Q: The site on this GGDEF domain-containing protein from Lactococcus formosensis mixes charged side chains with aromatic rings, across helices and strands. How does a nanobody cover such a surface when burying a charge means stripping away its water?

The target is: MSFFDIDNFKHINDHYGHSLGDYVLKEICVLIKKHLRETGENGQLFRYGGDEFFLLFRNRKGEEVRDIMELIAKQISGCVFQASSNTIKTSISVGVVEITDKVTRDQAIYRVDKHLYIAKENGKNQVYFK

The starting nanobody is: QVQLVESGGGSVQAGGSLRLSCAASGKTEYLFPMGWFRQAPGKEREGVAALRPGSRKTYYADSVKGRFTVSLDNAKNTVYLQMNSLKPEDTALYYCAAVNPLIRNFFSVSSYSYWGQGTQVTVSA

Backbone model:
């Protein structure tokens, strides 16, 4: 399981307005879905809040999810989002956990949210898995 | 297994400030998110502010945005509500609550599993 958000999304909304923020958010979702299709990965994307998402993979170890999310994060950080006369660059920070029979749903959600926080504290634009 | 204890309520004049505390004890590893609610006489309980302990993301009701600040002290497992520029309409019984981790509406009373007993805040004109 991975949980991620858009780095500096409040700043994007404050500086460019909510319409461009919504555009960036939608384009990031399009990029992720395209990546999953092209690589044959079975990830399911769920929006949790304004700029926060879960991406769930079946039958994947935590290290495999980390590696998938690192490629996705790299694609997003390399992308230029163009809307009207504006060019916007951003990135995502990602927390990863492995779901096992020994980990409850609530523990997994708490840990993945904490891992997202660690990714942000380590400088953003990265994936944290431990 | 989780207990929530509020403190810091009291009486203050309009324009004043108060800081509420919510100390969490017991098994807090999966408490996520935590929220502040209030109930004025004759009104329904309403959400005020919320915080996710893991990410420390914060959420505010429009009526308090810019005046209230929620924060976390991890070492003490304590969530604070700093209330500035208080108005008479902020007079209410304030509750601390902890939510189910999968909740999307942080201000939905029915989704919260653990509640404190409440602390009274009174703002005089």

A: In general, buried charges need polar partners, and rings need neighbours that fit. All structures and binding effects here are computed, not measured, and may be mistaken. The starting binder has no reliable placement on the target. Numbering is sequential along each chain, rather than by an antibody scheme.

Q: What does p.Glu29Asp/p.Gly54Asp/p.Arg104Ala do to the binder?

A: It ranks worse than the start, which remains the reference, meaning the best design so far. The substitutions shorten an acid in the CDR1 loop, add one in CDR2 and remove a positive charge from CDR3. Neither design docks convincingly, so contacts cannot explain the difference.

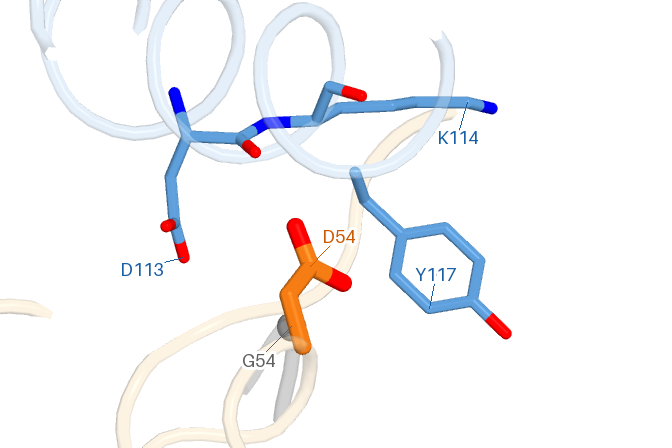
Binder p.Gly54Asp near target Asp113, Lys114 and Tyr117, with the old binder overlaid on the new pose, the old side chain gray, the new orange and target residues blue. Here and below, any dashes link polar atoms that lie close in one sampled model; the discussion ignores those that don't recur across predictions.

Q: What about p.Pro53Val/p.Arg56Tyr/p.Asn100His?

A: Computed binding goes up sharply, and this mutant becomes the reference. A defined pose appears: in CDR2, Tyr56 rests against target Tyr117 and Val53 grazes target Tyr110, while His100 in CDR3 just reaches target Asp106. Aromatic packing and a backbone freed from proline may both help, but the effects cannot be separated here.

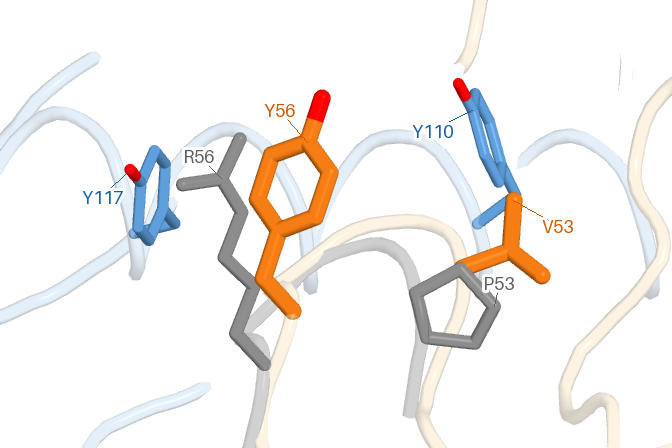
Binder p.Arg56Tyr/p.Pro53Val with target Tyr110 and Tyr117.

Q: How does p.Leu102Lys fare in CDR3?

A: It ranks far worse. The leucine lies against target Tyr48 and Ile109, and with lysine the pose becomes uncertain. A charge is probably costly on this hydrophobic patch.

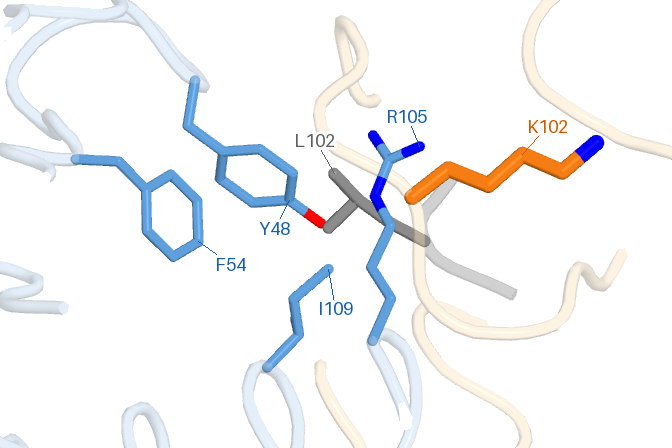
Binder p.Leu102Lys with target Tyr48, Phe54, Arg105 and Ile109.

Q: And p.Tyr56Ser/p.Pro101Leu/p.Leu102Pro?

A: Computed binding goes down steeply, with no dependable pose. The mutant gives up the ring against target Tyr117 and the leucine against target Tyr48 and Ile109. Moving proline one step along CDR3, from its place near target Asp106, may also reshape the loop.

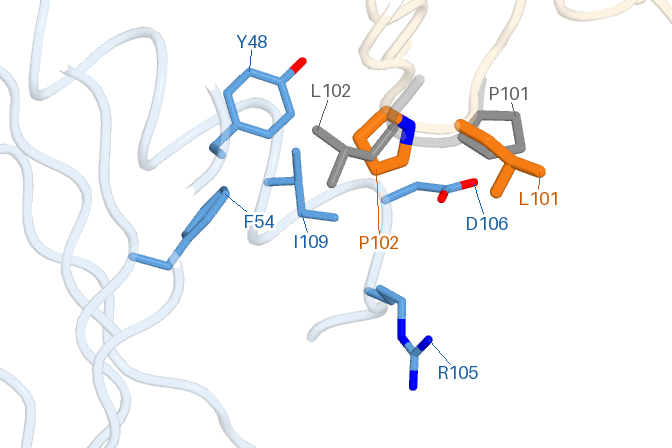
Binder p.Leu102Pro/p.Pro101Leu with target Tyr48, Phe54, Asp106 and Ile109.

Q: What happens with p.Arg52Lys/p.Tyr59Phe/p.His100Arg?

A: This mutant ranks far worse and cannot be placed reliably. In the reference, CDR2's Arg52 forms salt bridges with target Glu52 and Asp113, whereas binder Tyr59 and His100 only brush the target. Lysine keeps the charge but lacks arginine's broad guanidinium group, so it may fail to span the acids. The other substitutions could also contribute.

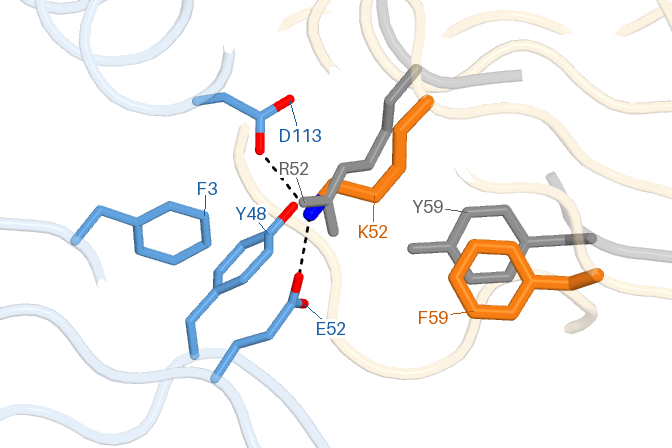
Binder p.Arg52Lys/p.Tyr59Phe with target Phe3, Tyr48, Glu52 and Asp113.

Q: Where does p.Ser55His/p.Leu102Trp/p.Phe106Tyr rank?

A: Far worse than the reference, and its pose is unresolved. Binder Ser55 in CDR2 normally hydrogen-bonds to target Asp113, Leu102 sits on the hydrophobic patch, and Phe106 in CDR3 skims target Tyr48. Every replacement is larger, so crowding is plausible, though where is unclear.

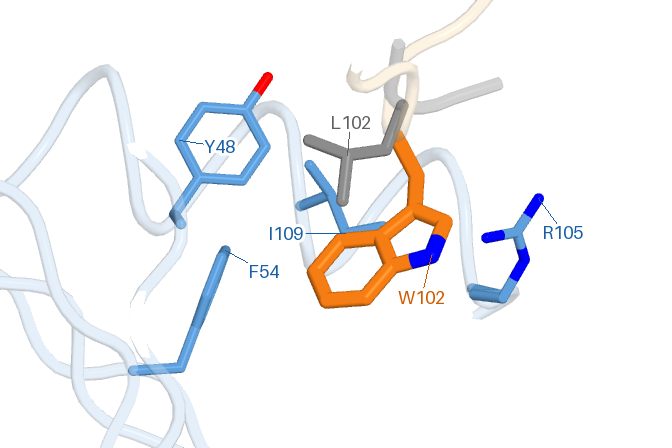
Binder p.Leu102Trp with target Tyr48, Phe54, Arg105 and Ile109.

Q: What comes of p.Tyr56Arg/p.His100Asn/p.Ser110Glu?

A: Computed binding goes down a long way, although a pose survives. Binder Arg56 lies along target Tyr117 and hydrogen-bonds to it, Asn100 still grazes target Asp106, and CDR3 position 110 makes no lasting contact either way. Binder Tyr30 even gains a hydrogen bond to target Gln107, and binder Lys57 gains salt bridges to target Asp5 and Asp51. These contacts do not explain the fall. Undoing two earlier substitutions may matter, as may the added acid.

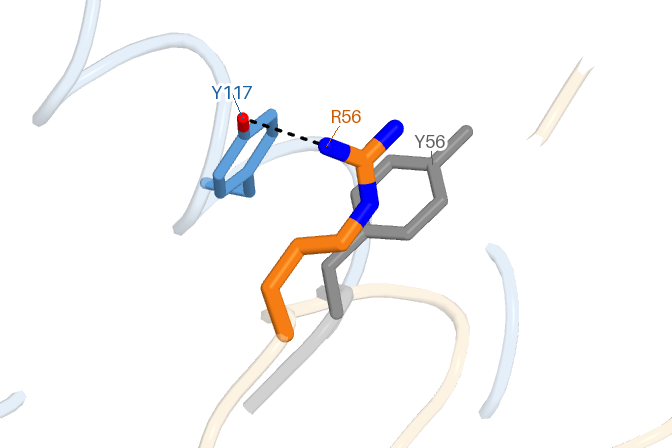
Binder p.Tyr56Arg with target Tyr117.

Q: How about p.Tyr56Phe/p.Tyr59Ile/p.Leu102Ile?

A: It ranks far worse, with no trustworthy placement. The binder loses a hydroxyl from the ring against target Tyr117, loses a ring near target Glu52, and changes its branching against target Tyr48 and Ile109. Exact shape may matter beyond hydrophobicity, but no single substitution can be blamed.

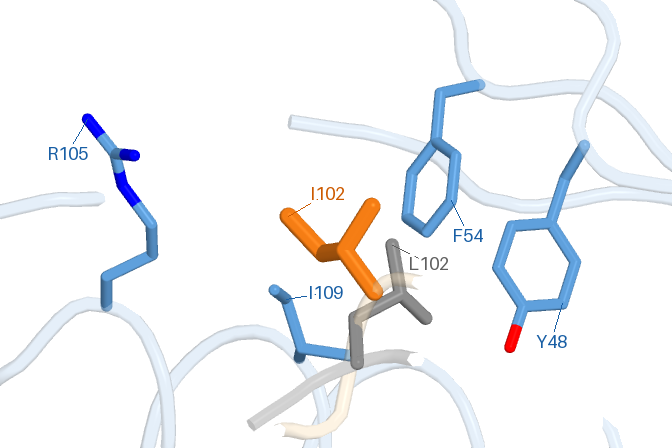
Binder p.Leu102Ile with target Tyr48, Phe54, Arg105 and Ile109.

Q: What does p.Pro101His do alone?

A: Computed binding goes up, and His101 joins the reference. Both proline and histidine make only glancing contact with target Asp106, so the contacts leave the gain unexplained. A hydrogen-bond donor may suit the nearby acid, or CDR3 may benefit from a less constrained backbone.

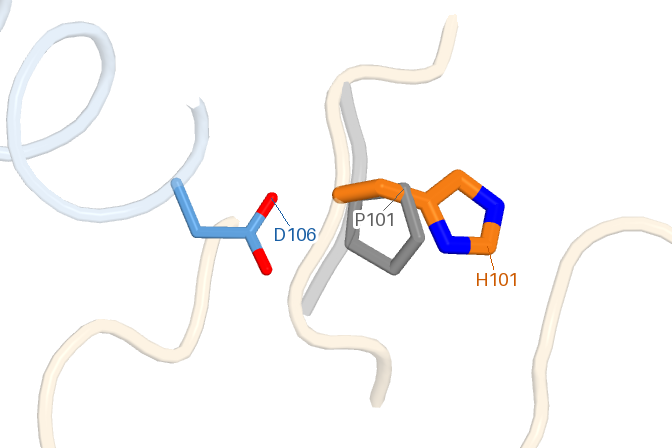
Binder p.Pro101His with target Asp106.

Q: And p.Gly54Trp in CDR2?

A: That ranks far worse. The glycine sits lightly against target Tyr110, Asp113, Lys114 and Tyr117, and with tryptophan no clear pose remains. The loop probably passes too close to this helix to accommodate an indole.

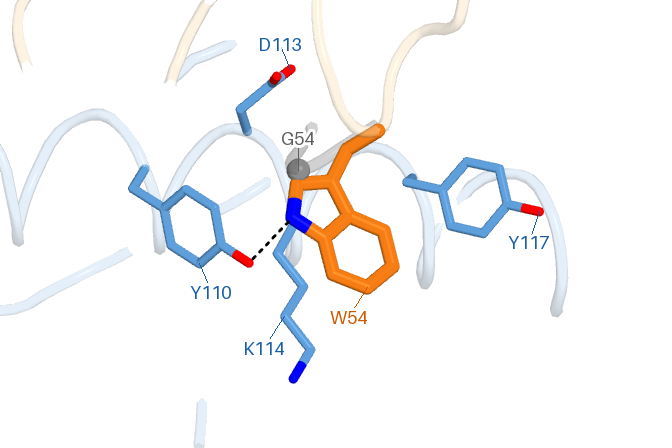
Binder p.Gly54Trp with target Tyr110, Asp113, Lys114 and Tyr117.

Q: What is the result of p.Tyr30Arg/p.His101Ala/p.Phe106Val?

A: Computed binding goes down heavily, and the placement becomes doubtful. CDR1 loses the tyrosine that leans on target Gln107 and Tyr110, while CDR3 loses side chains that brush target Asp106 and Tyr48. Arginine may be a poor stand-in for that flat ring, but its effect is not isolated.

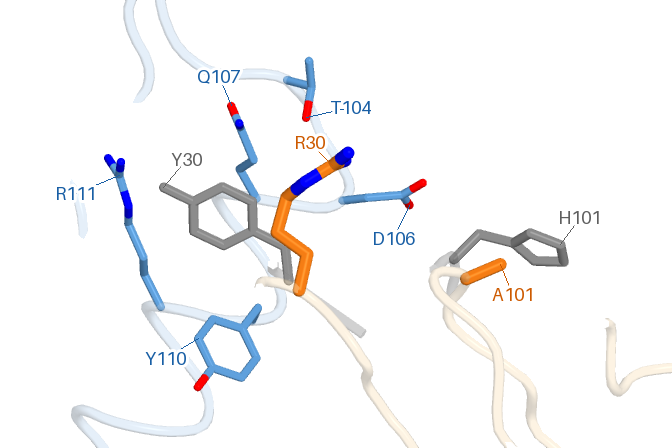
Binder p.Tyr30Arg/p.His101Ala with target Asp106, Gln107, Tyr110 and Arg111.

Q: How does p.His100Trp compare?

A: It ranks far worse. Either side chain only just meets target Asp106, so the contacts offer no explanation. The larger ring might disturb the shape of CDR3.

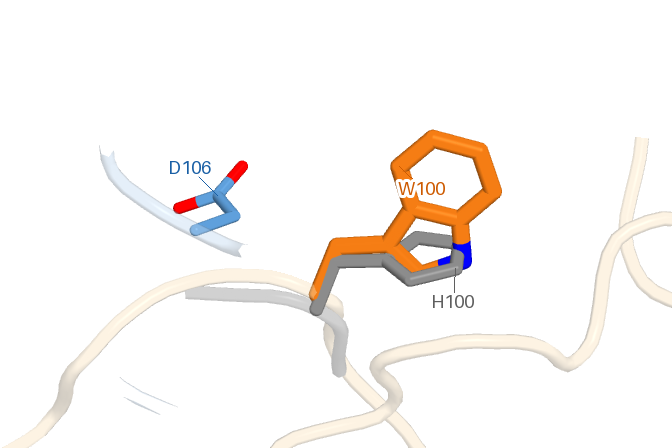
Binder p.His100Trp with target Asp106.

Q: What about p.Ser55Arg?

A: Computed binding goes down sharply. The small serine nestles against target Asp113 and hydrogen-bonds to it, whereas the arginine mutant has no settled pose. Although arginine can pair with an acid, it is probably too long here.

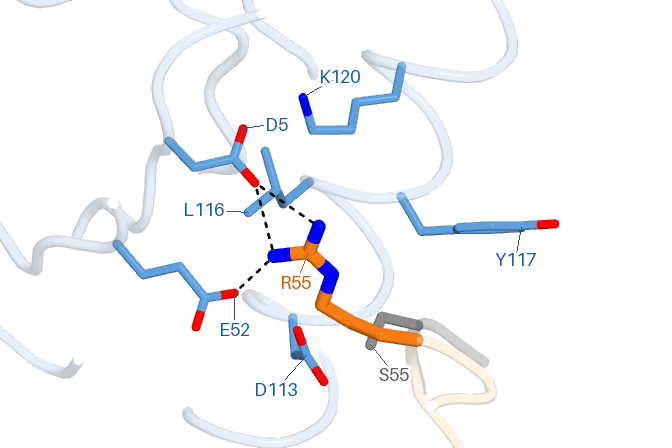
Binder p.Ser55Arg with target residues including Asp113, Leu116, Tyr117 and Lys120.

Q: And p.Gly54Asn?

A: The mutant ranks worse. Where glycine only skims the helix, asparagine hydrogen-bonds to target Tyr110, including its backbone, and presses against that residue and target Lys114. Binder Ser55 gains packing with target Tyr117 but loses its hydrogen bond to target Asp113, and binder Phe32 stops packing against target Tyr48. The new contacts seem to displace more useful ones.

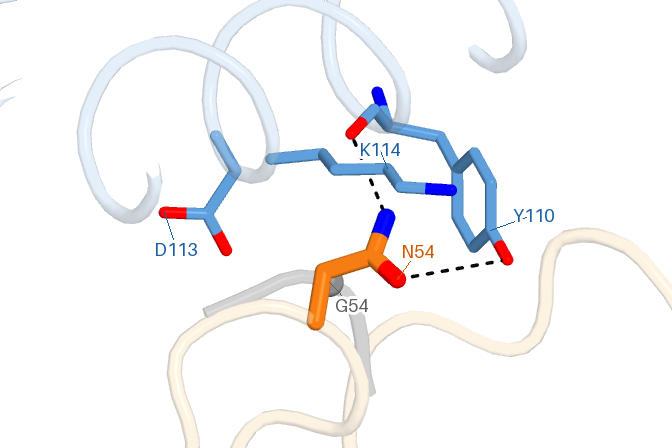
Binder p.Gly54Asn with target Tyr110, Asp113 and Lys114.

Q: What does p.Pro33Ala do in CDR1?

A: It ranks better and is carried into the reference. Neither residue touches the target consistently, and the neighbouring binder Phe32 loses its packing against target Tyr48, so contacts do not account for the gain. Removing proline may let the loop settle more comfortably.

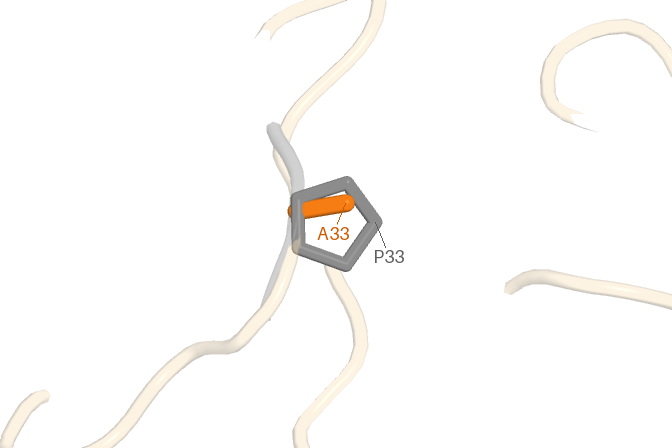
Binder p.Pro33Ala, with no target residue near enough to draw.

Q: How does p.Ser55Ile fare?

A: Computed binding goes down markedly. Isoleucine lies against target Asp113, Leu116 and Tyr117, and its backbone hydrogen-bonds to that aspartate, but it has no hydroxyl to offer. Binder Phe106 also loses its packing against target Tyr48. Together with the arginine result, this suggests that position 55 needs to be small and polar.

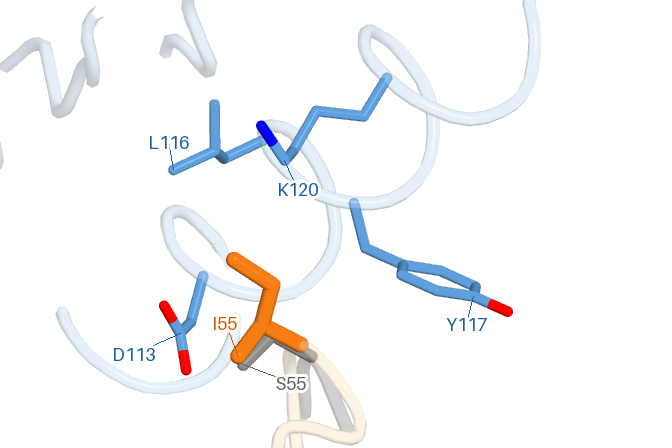
Binder p.Ser55Ile with target Asp113, Leu116, Tyr117 and Lys120.

Q: What about p.Phe106Val by itself?

A: Computed binding is essentially unchanged, and the reference keeps phenylalanine. Valine gives up the ring's contact with target Tyr48, but binder Phe32 regains packing there, perhaps compensating. This hints that the earlier fall with p.Tyr30Arg/p.His101Ala/p.Phe106Val owes more to the other two substitutions, although the reference differs.

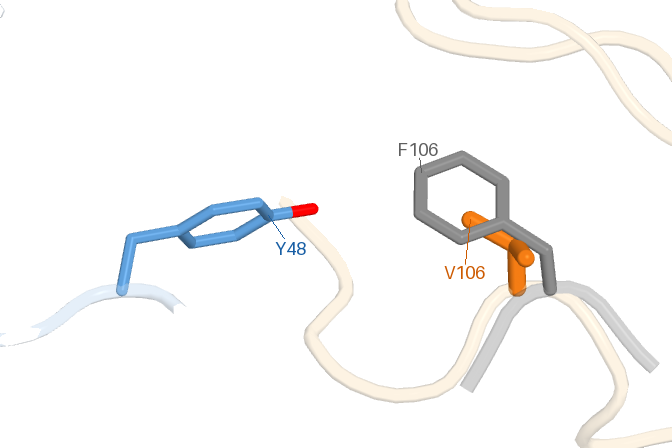
Binder p.Phe106Val with target Tyr48.

Q: And p.Tyr56Trp/p.Lys57Leu/p.His101Tyr?

A: It ranks far worse. Binder Trp56 fails to keep the contact with target Tyr117, and Leu57 cannot form lysine's salt bridge to target Glu52. Binder His101 hydrogen-bonds to target Asp106 in the current reference, while tyrosine merely grazes it. Binder Ser55 also loses packing against target Asp113. Any of these losses could contribute.

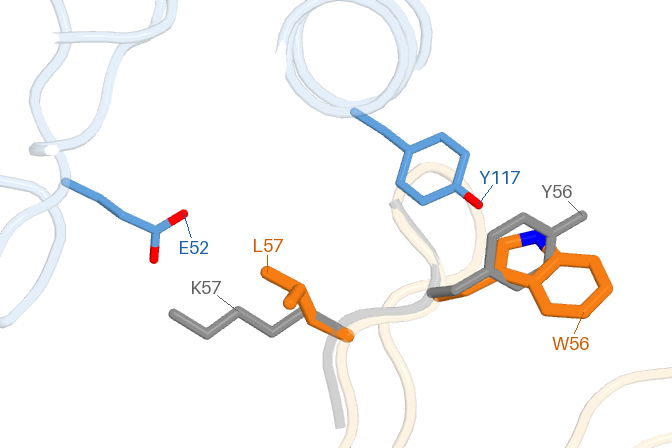
Binder p.Lys57Leu/p.Tyr56Trp with target Glu52 and Tyr117.

Q: Which design is best overall?

A: The one carrying p.Pro33Ala/p.Pro53Val/p.Arg56Tyr/p.Asn100His/p.Pro101His, which ranks far better than the start and has a confidently predicted interface.

Its sequence is: QVQLVESGGGSVQAGGSLRLSCAASGKTEYLFAMGWFRQAPGKEREGVAALRVGSYKTYYADSVKGRFTVSLDNAKNTVYLQMNSLKPEDTALYYCAAVHHLIRNFFSVSSYSYWGQGTQVTVSA

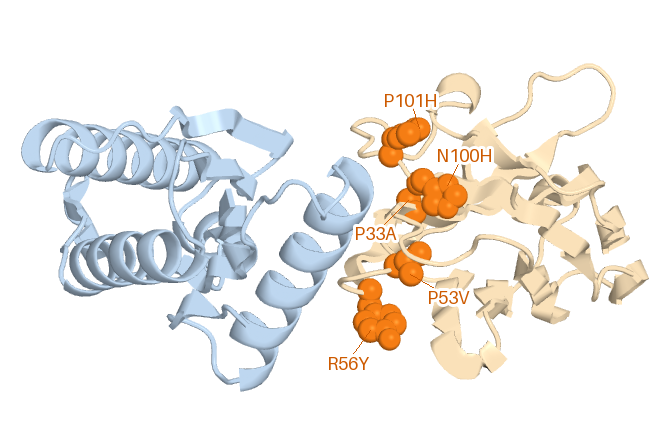
The whole final complex, with the target pale blue, the binder pale orange and side chains that differ from the start as orange spheres.

Q: So what does this target want from a binder?

A: The predictions favor polar partners for its acids. Binder Arg52 bridges target Glu52 and Asp113 while resting on target Phe3, and binder Lys57 also pairs with that glutamate. The binder's small Ser55 and its His101 hydrogen-bond to target Asp113 and Asp106, respectively.

For the nonpolar surfaces, they favor a leucine and aromatic rings. Binder Leu102 fits against target Tyr48, Phe54 and Ile109. Next to it, the backbone of binder Ile103 hydrogen-bonds to target Tyr48, and binder Arg104 to the backbone of target Arg47 and Tyr48. Among the binder's rings, Tyr30 covers target Gln107 and Tyr110, Phe32 meets target Ile109, and Tyr56 meets target Tyr117, while Phe106 appears replaceable.

Within the binder's loops, the predictions favor glycine at 54, histidine at 100, and alanine and histidine over proline at 33 and 101. They disfavor bulk at 54 and 55, tryptophan at 100 and a positive charge at 102, and extra contacts alone are no assurance that computed binding goes up.